Engineer: A tyrosine on a loop of the target lies in the middle of this site, among prolines, hydrophobic side chains and arginines. The target is a phosphate ABC transporter substrate-binding protein from Thiohalocapsa sp., and the design is a helical minibinder of 74 residues.

Target: MALAWAMLAFAAPPPGGIEIAVIAADPPPRIDADTRSLRDIFLKRRRFDADGLPLVPLNLPPDSPLREAFSEAVLGQSPRMLAQYWNERYFQGVSPPYVVRSQEAMLRFVAATPGALGYVMACHADGRVHVVARVTVRGVTAAGRDGCAGANGPVD

Starting binder: MTEAERYVKVFSLAGKAQNILTLLKTADPEERKKLEKKFEKLMEEIKELVPGNPFLEDIYEELKEDYEKLKAAQ

Structure prediction before any mutation:
Amino acid sequence: MALAWAMLAFAAPPPGGIEIAVIAADPPPRIDADTRSLRDIFLKRRRFDADGLPLVPLNLPPDSPLREAFSEAVLGQSPRMLAQYWNERYFQGVSPPYVVRSQEAMLRFVAATPGALGYVMACHADGRVHVVARVTVRGVTAAGRDGCAGANGPVD
Amino acid sequence: MTEAERYVKVFSLAGKAQNILTLLKTADPEERKKLEKKFEKLMEEIKELVPGNPFLEDIYEELKEDYEKLKAAQ
Repeated sequence: MALAWAMLAFAAPPPGGIEIAVIAADPPPRIDADTRSLRDIFLKRRRFDADGLPLVPLNLPPDSPLREAFSEAVLGQSPRMLAQYWNERYFQGVSPPYVVRSQEAMLRFVAATPGALGYVMACHADGRVHVVARVTVRGVTAAGRDGCAGANGPVD
Repeated sequence: MTEAERYVKVFSLAGKAQNILTLLKTADPEERKKLEKKFEKLMEEIKELVPGNPFLEDIYEELKEDYEKLKAAQ
């Protein structure tokens, strides 16, 4: 009974999950791509890779469902909750990550910028970039899937 | 200055400029004047760094467009 229950608990992820690709230029920066390391990079607590290459985290617009999903899954807070963090960092001379206009812009800027890190829906990642991590997020509505096997939201 | 240093500096200045555009949406008139002066100084700094790089020039133009839209709505 208990062993069968434990096996069922690992059987499959919940329905409605999406996969986020964390992307970098090719060749990618020398980083650990676990959630904690990505969090430190996108909060600008870690500014350089292992070889001293400056890191340039980028963001999607604050009203993007994909940014909401990424921020909660990786940064542990909503973009709204992080607004105070960035206001405090601004007075310390640290800018928030630059906000690009769309997932297509994210691909273009990341591909062109050594040390840049960004994120897109995994289905939108292509050969212009290197995928350094994949993050599964659940509870995203069909509108937030942005053309990845379902109804689209206005995330681009 | 190396190319990598130029990218980092432009993205840092651009991030600061974008943050000011967000603050301008809810600023009172006195604070708006201070923020506009700071934004315009950041834009002058970015403008000096971007010539010859179409990706960095796009950053400058995007910020300029956003500022003009914000000012037109006032």

Analyst: That tyrosine is the target's Tyr98, and the binder's first and third helices both meet it. Every structure and every shift in binding here comes from a model's prediction, not from measurement. Changes are always to the binder, and the residues they touch are the target's.

Engineer: Take tyrosine in place of both Ile59, which rests on Tyr98 and Phe109, and Glu62, which hydrogen-bonds to Tyr98 and Arg101. Does the target get a stronger partner than the starting design?

Analyst: No, a far weaker one is predicted, and the model cannot place the binder reliably. Two bulky rings may crowd Tyr98, but their effects can't be separated.

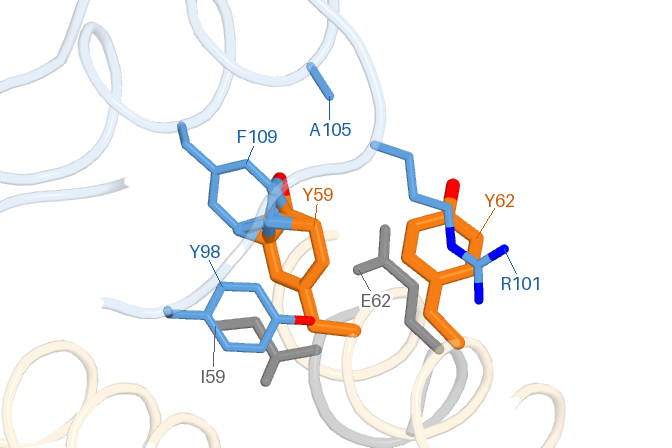
Tyrosines in place of Ile59 and Glu62 near Tyr98, Arg101 and Phe109, with old side chains gray, new ones orange and target residues blue. Throughout, dashed lines are the polar contacts of just the one model drawn; the text goes by what most predictions agree on, which may be fewer bonds.

Engineer: Lys38, on the second helix, hydrogen-bonds to Tyr90. Does phenylalanine in its place enhance affinity?

Analyst: No, predicted affinity is greatly diminished. The ring finds no lasting contact, and the binder's Leu63 leaves Tyr98. Losing the hydrogen bond may unsettle the binder's position.

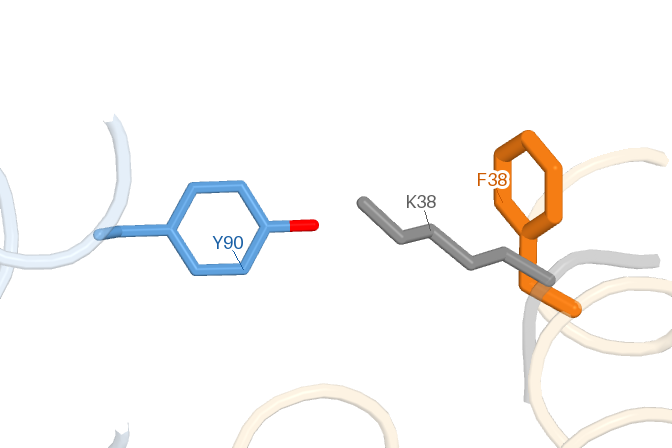
Phenylalanine in place of Lys38, with the target's Tyr90.

Engineer: Would leucine in place of Phe55, which lies against Ala112, hurt binding?

Analyst: No, it should help, by the prediction. Leucine meets Phe109 instead, perhaps fitting that hydrophobic part of the target's helix better. This becomes the running best.

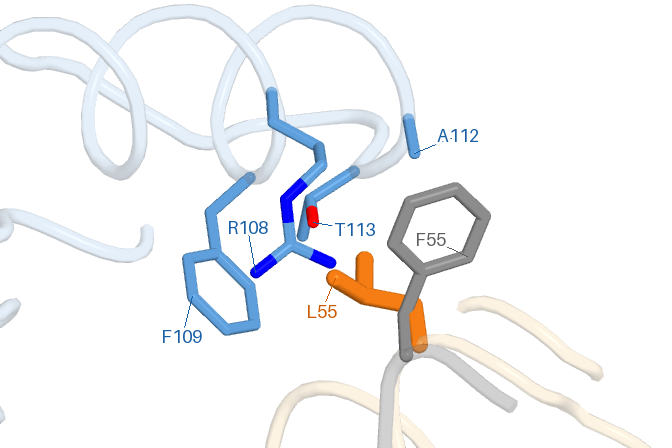
Leucine in place of Phe55, near the target's Arg108, Phe109 and Ala112.

Engineer: Leu24 has no regular contact with the target. Does isoleucine in its place make a stronger partner?

Analyst: No, an equivalent one is expected. Isoleucine also stays off the target, which probably explains it. Leu24 remains.

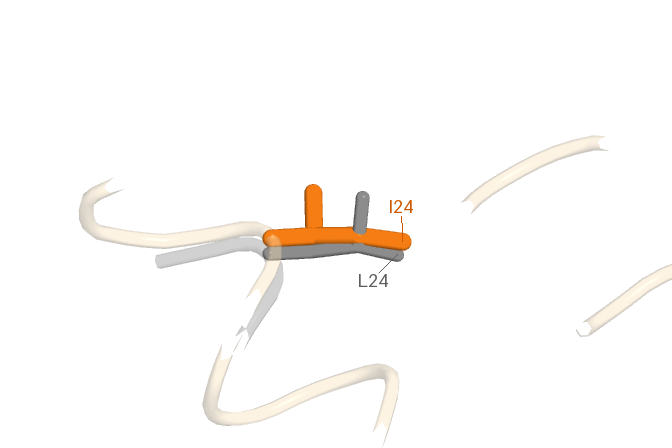
Isoleucine in place of Leu24, with no target residue close enough to draw.

Engineer: Consider glutamate in place of both Lys16, which touches Ser95, and Asp58, which just grazes Arg108. Is affinity enhanced?

Analyst: Yes, modelled affinity is enhanced, and both changes join the running best. Glu16 only brushes Ser95, while Glu58 forms a salt bridge with Arg108 and leans on Phe109. Glutamate's extra reach is a plausible reason, though this variant isolates neither change.

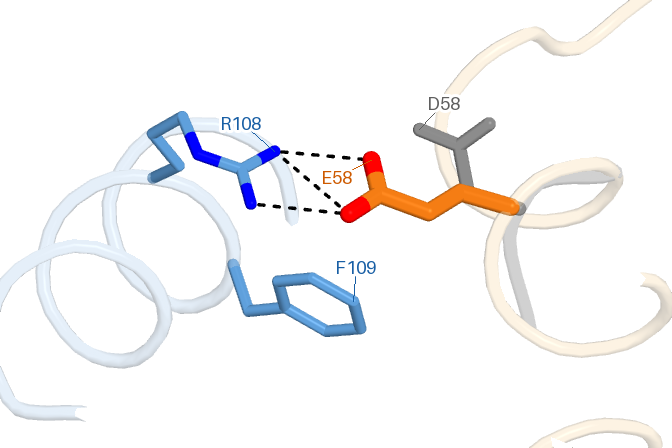
Glutamate in place of Asp58, beside the target's Arg108 and Phe109.

Engineer: Phe11 sits against the target's Val56, Leu58, Tyr98, Phe109 and Thr113. Would leucine in its place hurt?

Analyst: No, it's predicted to help, so Leu11 is carried forward. It keeps those neighbours except Phe109. The binder's Ala4 now reaches Pro114 and its Tyr7 reaches Ala112, while contacts from its Val8 to Pro54, Ser12 to Ser95 and Glu58 to Phe109 lapse. A smaller hydrophobic side chain may let the first helix settle more comfortably.

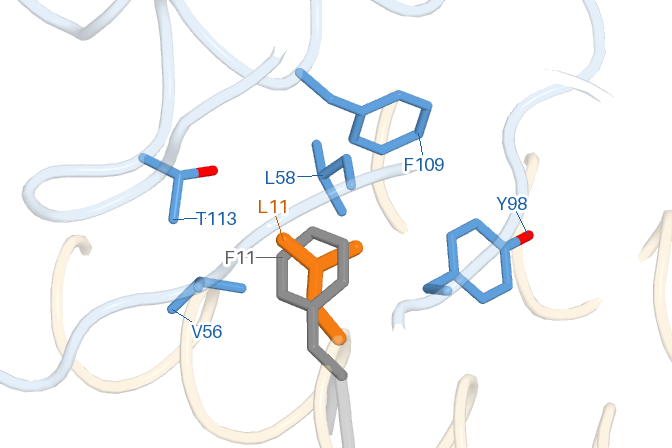
Leucine in place of Phe11, among the target's Val56, Leu58, Tyr98, Phe109 and Thr113.

Engineer: What about lysine in place of Glu16, which skims Ser95, with phenylalanine in place of Leu23, which lies on Tyr90? A stronger partner?

Analyst: No, the prediction is an equivalent one, and neither is kept. Both contacts stay much as they were. That hints that the earlier gain owes more to Glu58 than to Glu16.

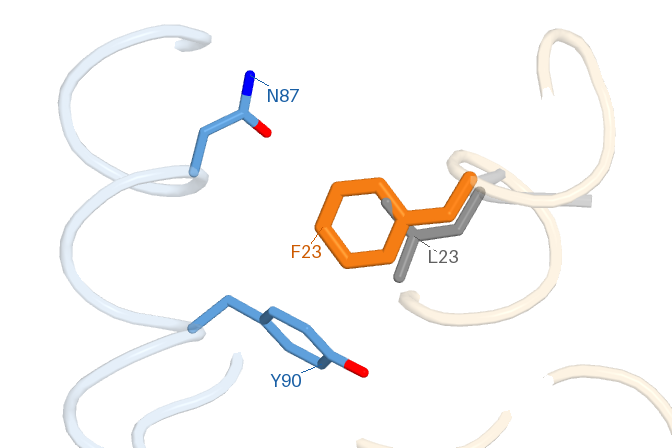
Phenylalanine in place of Leu23, near the target's Asn87 and Tyr90.

Engineer: Leu55 now rests against Arg108 as well as Phe109. Does glutamate in its place enhance affinity?

Analyst: No, computed affinity is comparable, so leucine stays. Glutamate keeps both neighbours and adds a salt bridge to Arg108. The binder's Glu16 moves closer to Ser95, but its Glu65 loses a bridge to Arg101, so gains and losses may cancel.

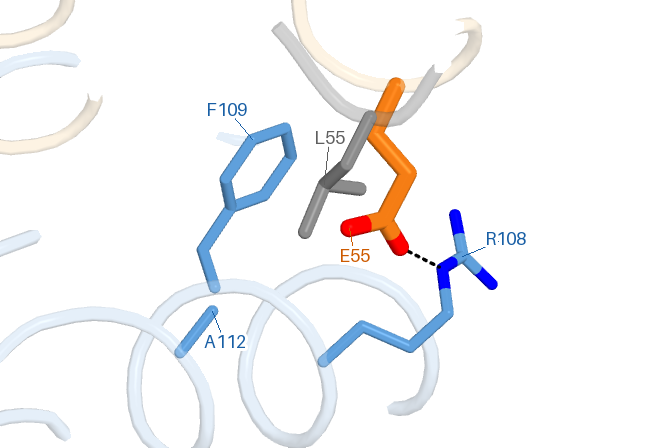
Glutamate in place of Leu55, near the target's Arg108, Phe109 and Ala112.

Engineer: Would it hurt to have histidine in place of Ala4, next to Pro114, and methionine in place of Ala14, next to Tyr98?

Analyst: Yes, it's predicted to hurt badly. Both keep their neighbours and His4 adds Leu53, but the binder's Leu11 loses Thr113. Either larger side chain could be propping the helix away from the target.

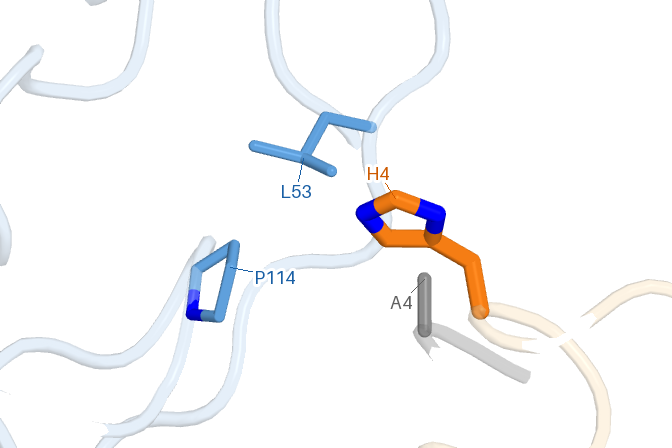
Histidine in place of Ala4 near the target's Leu53 and Pro114, with the old binder laid onto the new pose.

Engineer: Glu62 now lies along Arg101 and forms a salt bridge with it. Does isoleucine in its place give a stronger partner?

Analyst: No, an equivalent one in the model, and Glu62 stays. Isoleucine still touches Arg101, without the bridge. The binder's Glu65 and Asp66 may supply enough negative charge there.

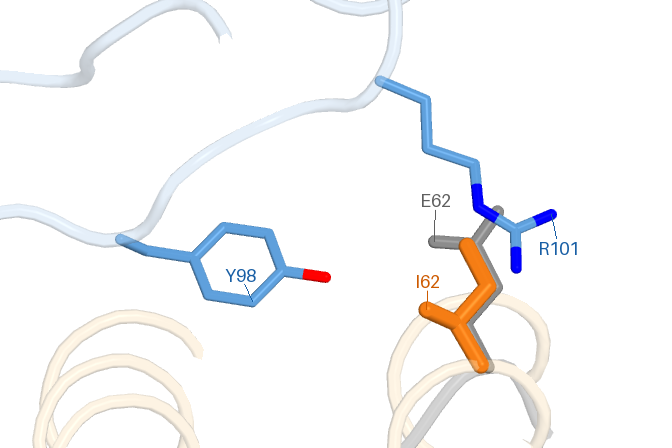
Isoleucine in place of Glu62, with the target's Tyr98 and Arg101.

Engineer: Gln18 touches Tyr98 and Val99 and hydrogen-bonds to the Val99 backbone, while Glu58 pairs with Arg108. Is affinity enhanced with arginine in place of Gln18 and aspartate in place of Glu58?

Analyst: No, it is predicted to be sharply diminished, with no dependable binding arrangement. Arginine may spoil the backbone bond and bring positive charge near Arg101, and aspartate may fall short of Arg108. Their shares are unknown.

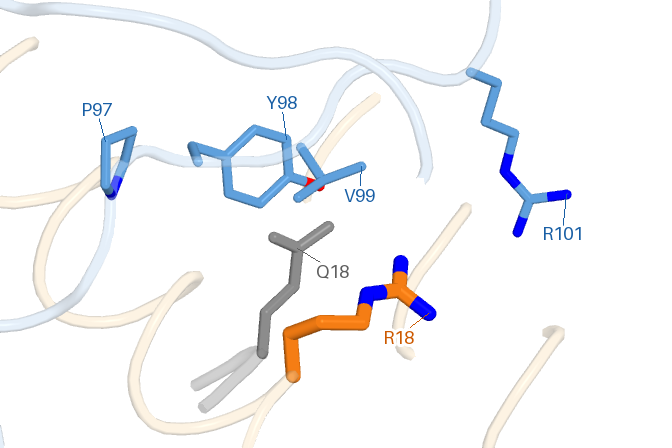
Arginine in place of Gln18, near the target's Tyr98, Val99 and Arg101.

Engineer: Would serine in place of Thr22, which is off the interface, and phenylalanine in place of Leu23, on Tyr90, do harm?

Analyst: No, the model suggests no real effect, and neither is adopted. Serine stays clear of the target, and phenylalanine seems to cover Tyr90 about as well as leucine.

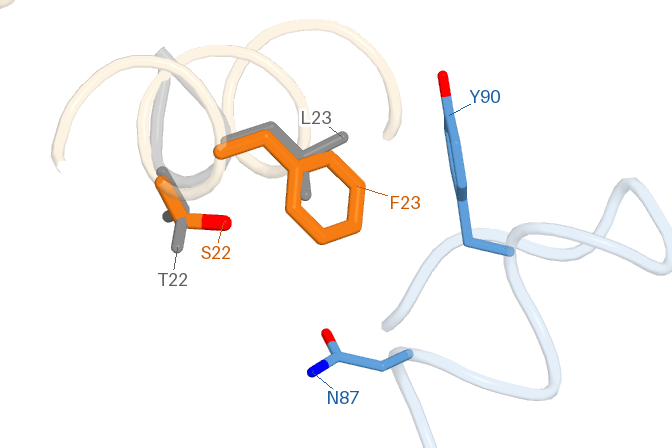
Serine in place of Thr22 and phenylalanine in place of Leu23, near the target's Asn87 and Tyr90.

Engineer: Now histidine in place of Asn19, which touches Pro96, and tyrosine in place of Leu55, against Arg108 and Phe109. Is that a stronger partner?

Analyst: No, an equivalent one is predicted, so the running best stands. Tyr55 keeps both neighbours. His19 adds Trp86, Asn87 and Tyr90, hydrogen-bonding to Asn87, while the binder's Glu16 bonds to Tyr90 and its Val8 meets Thr113. The contacts don't explain why this wider interface brings no gain.

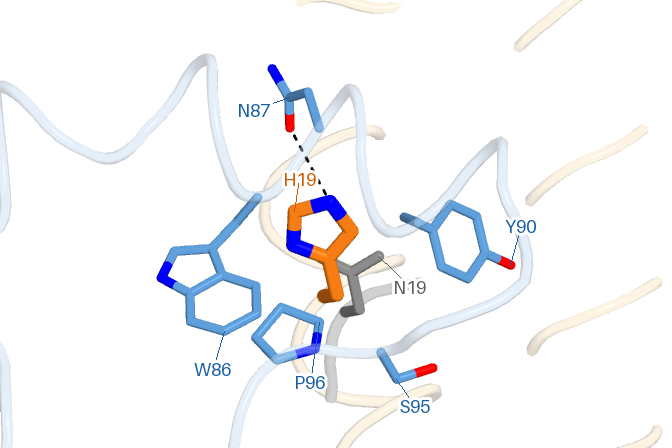
Histidine in place of Asn19, among the target's Trp86, Asn87, Tyr90 and Pro96.

Engineer: Pair phenylalanine in place of Leu23, on Tyr90, with glycine in place of Asp66, which forms a salt bridge with Arg101. Is affinity enhanced?

Analyst: No, expected affinity is comparable, and neither is retained. Phe23 holds Tyr90, and glycine gives up the bridge. The binder's other acids near Arg101 probably make it dispensable.

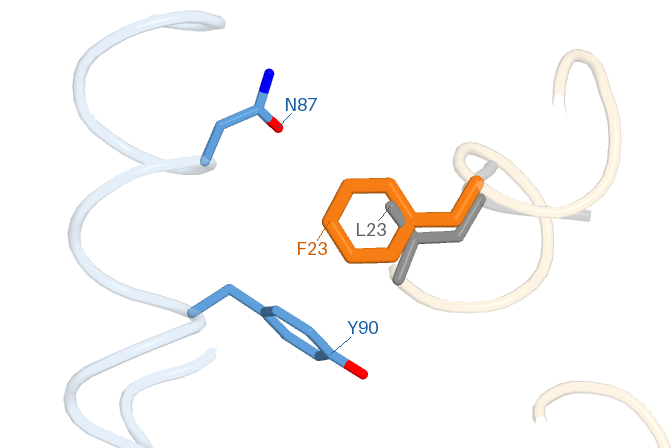
Phenylalanine in place of Leu23, beside the target's Asn87 and Tyr90.

Engineer: Would leucine in place of Ala4, at Pro114, together with glutamate in place of Leu55, at Arg108 and Phe109, hurt binding?

Analyst: Yes, severely, the model predicts. Leu4 still touches Pro114, but Glu55 only grazes Arg108, Phe109 and Ala112. The binder's Leu11 loses Thr113, though its Val8 regains Pro54. Since Glu55 alone makes little difference, the likely cause is bulk at position 4, by itself or in combination.

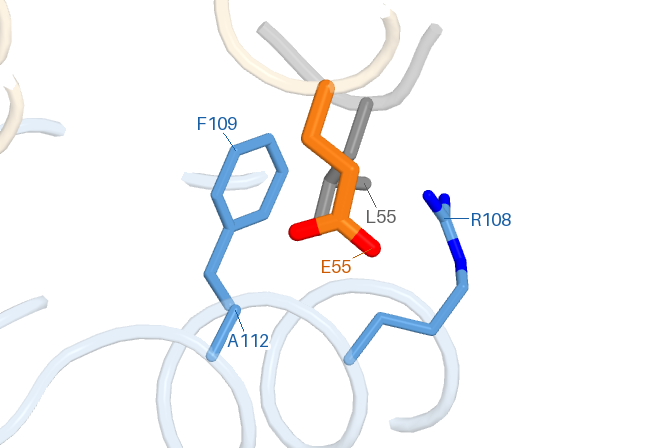
Glutamate in place of Leu55, with the target's Arg108, Phe109 and Ala112.

Engineer: Does valine in place of Leu55, that same neighbour of Arg108 and Phe109, make a stronger partner?

Analyst: No, a weaker one is predicted. Valine keeps Phe109 but loses Arg108. It is probably too short to span both, as leucine, glutamate and tyrosine can.

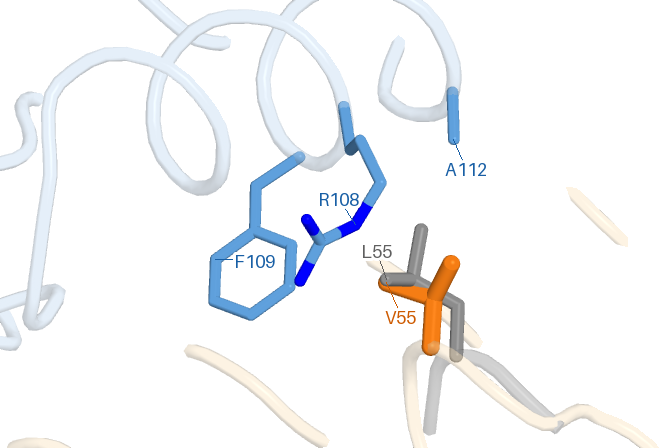
Valine in place of Leu55, near the target's Arg108, Phe109 and Ala112.

Engineer: Ala14 faces Tyr98. Does leucine in its place enhance affinity?

Analyst: No, modelled affinity is greatly diminished. Leu14 touches Tyr98, but the binder's Leu11 loses both that ring and the target's Leu58, and its Glu65 parts from Arg101. There seems to be room for only a small side chain, which also fits the methionine variant.

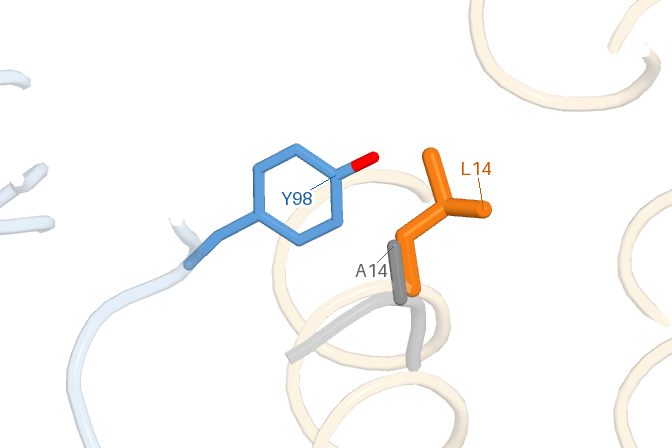
Leucine in place of Ala14, against the target's Tyr98.

Engineer: Would lysine in place of Gln18 hurt, given that glutamine lies along Tyr98 and Val99 and bonds to the Val99 backbone?

Analyst: Yes, it's predicted to hurt a great deal. Lysine keeps no stable hold on the target, and a hydrogen bond from the binder's Glu62 to Tyr98 doesn't compensate. As the arginine variant hints, a long, positive side chain appears to be a poor substitute for this neutral amide.

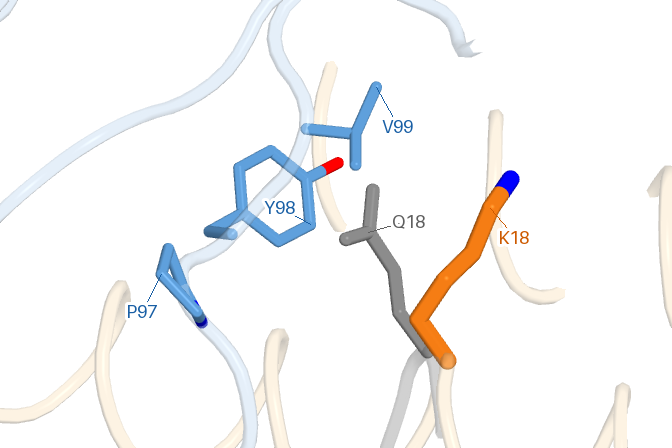
Lysine in place of Gln18, near the target's Pro97, Tyr98 and Val99.

Engineer: Take isoleucine in place of Leu23, on Tyr90, and phenylalanine in place of Asp66, paired with Arg101. Does the target get a stronger partner?

Analyst: No, an equivalent one is computed, and neither is kept. Ile23 stays on Tyr90, while Phe66 makes no lasting contact. Both positions again look tolerant.

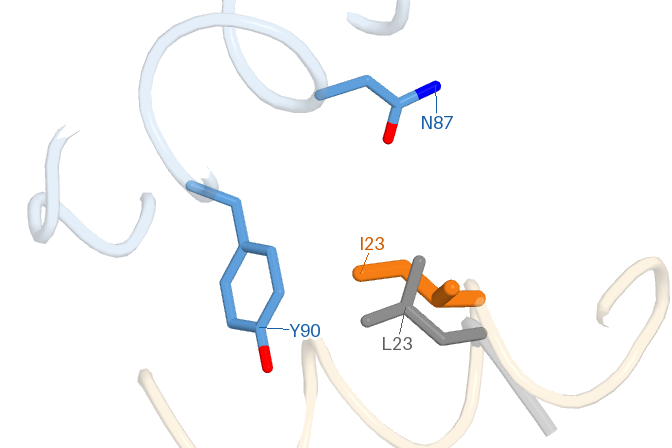
Isoleucine in place of Leu23, near the target's Asn87 and Tyr90.

Engineer: Which design is best overall?

Analyst: The one with leucine in place of Phe11 and Phe55, and glutamate in place of Lys16 and Asp58. It is predicted to bind far better than the start, with a confidently modelled interface.

Its sequence: MTEAERYVKVLSLAGEAQNILTLLKTADPEERKKLEKKFEKLMEEIKELVPGNPLLEEIYEELKEDYEKLKAAQ

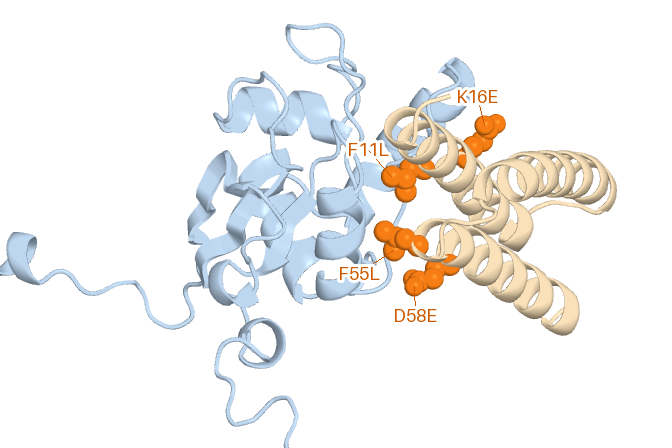
The whole final complex, with the target pale blue, the binder pale orange and side chains that differ from the start as orange spheres.

Engineer: So what does this target want from a binder?

Analyst: The predictions favor a close fit around the target's Tyr98: leucine at binder position 11, alanine at 14, and glutamine at 18 to bond with the Val99 backbone. Ile59 also touches that ring, though it is never changed alone. Along the target's helix, they favor a side chain at 55 that spans Arg108 and Phe109, such as leucine, and probably glutamate at 58 to reach Arg108.

Binder acids at 62, 65 and 66 face Arg101, although either 62 or 66 seems expendable. Position 23 accepts several hydrophobic side chains against Tyr90. The predictions weigh against bulk at 14 and probably at 4, lysine and probably arginine at 18, valine at 55, phenylalanine in place of Lys38, and tyrosines at 59 and 62 together.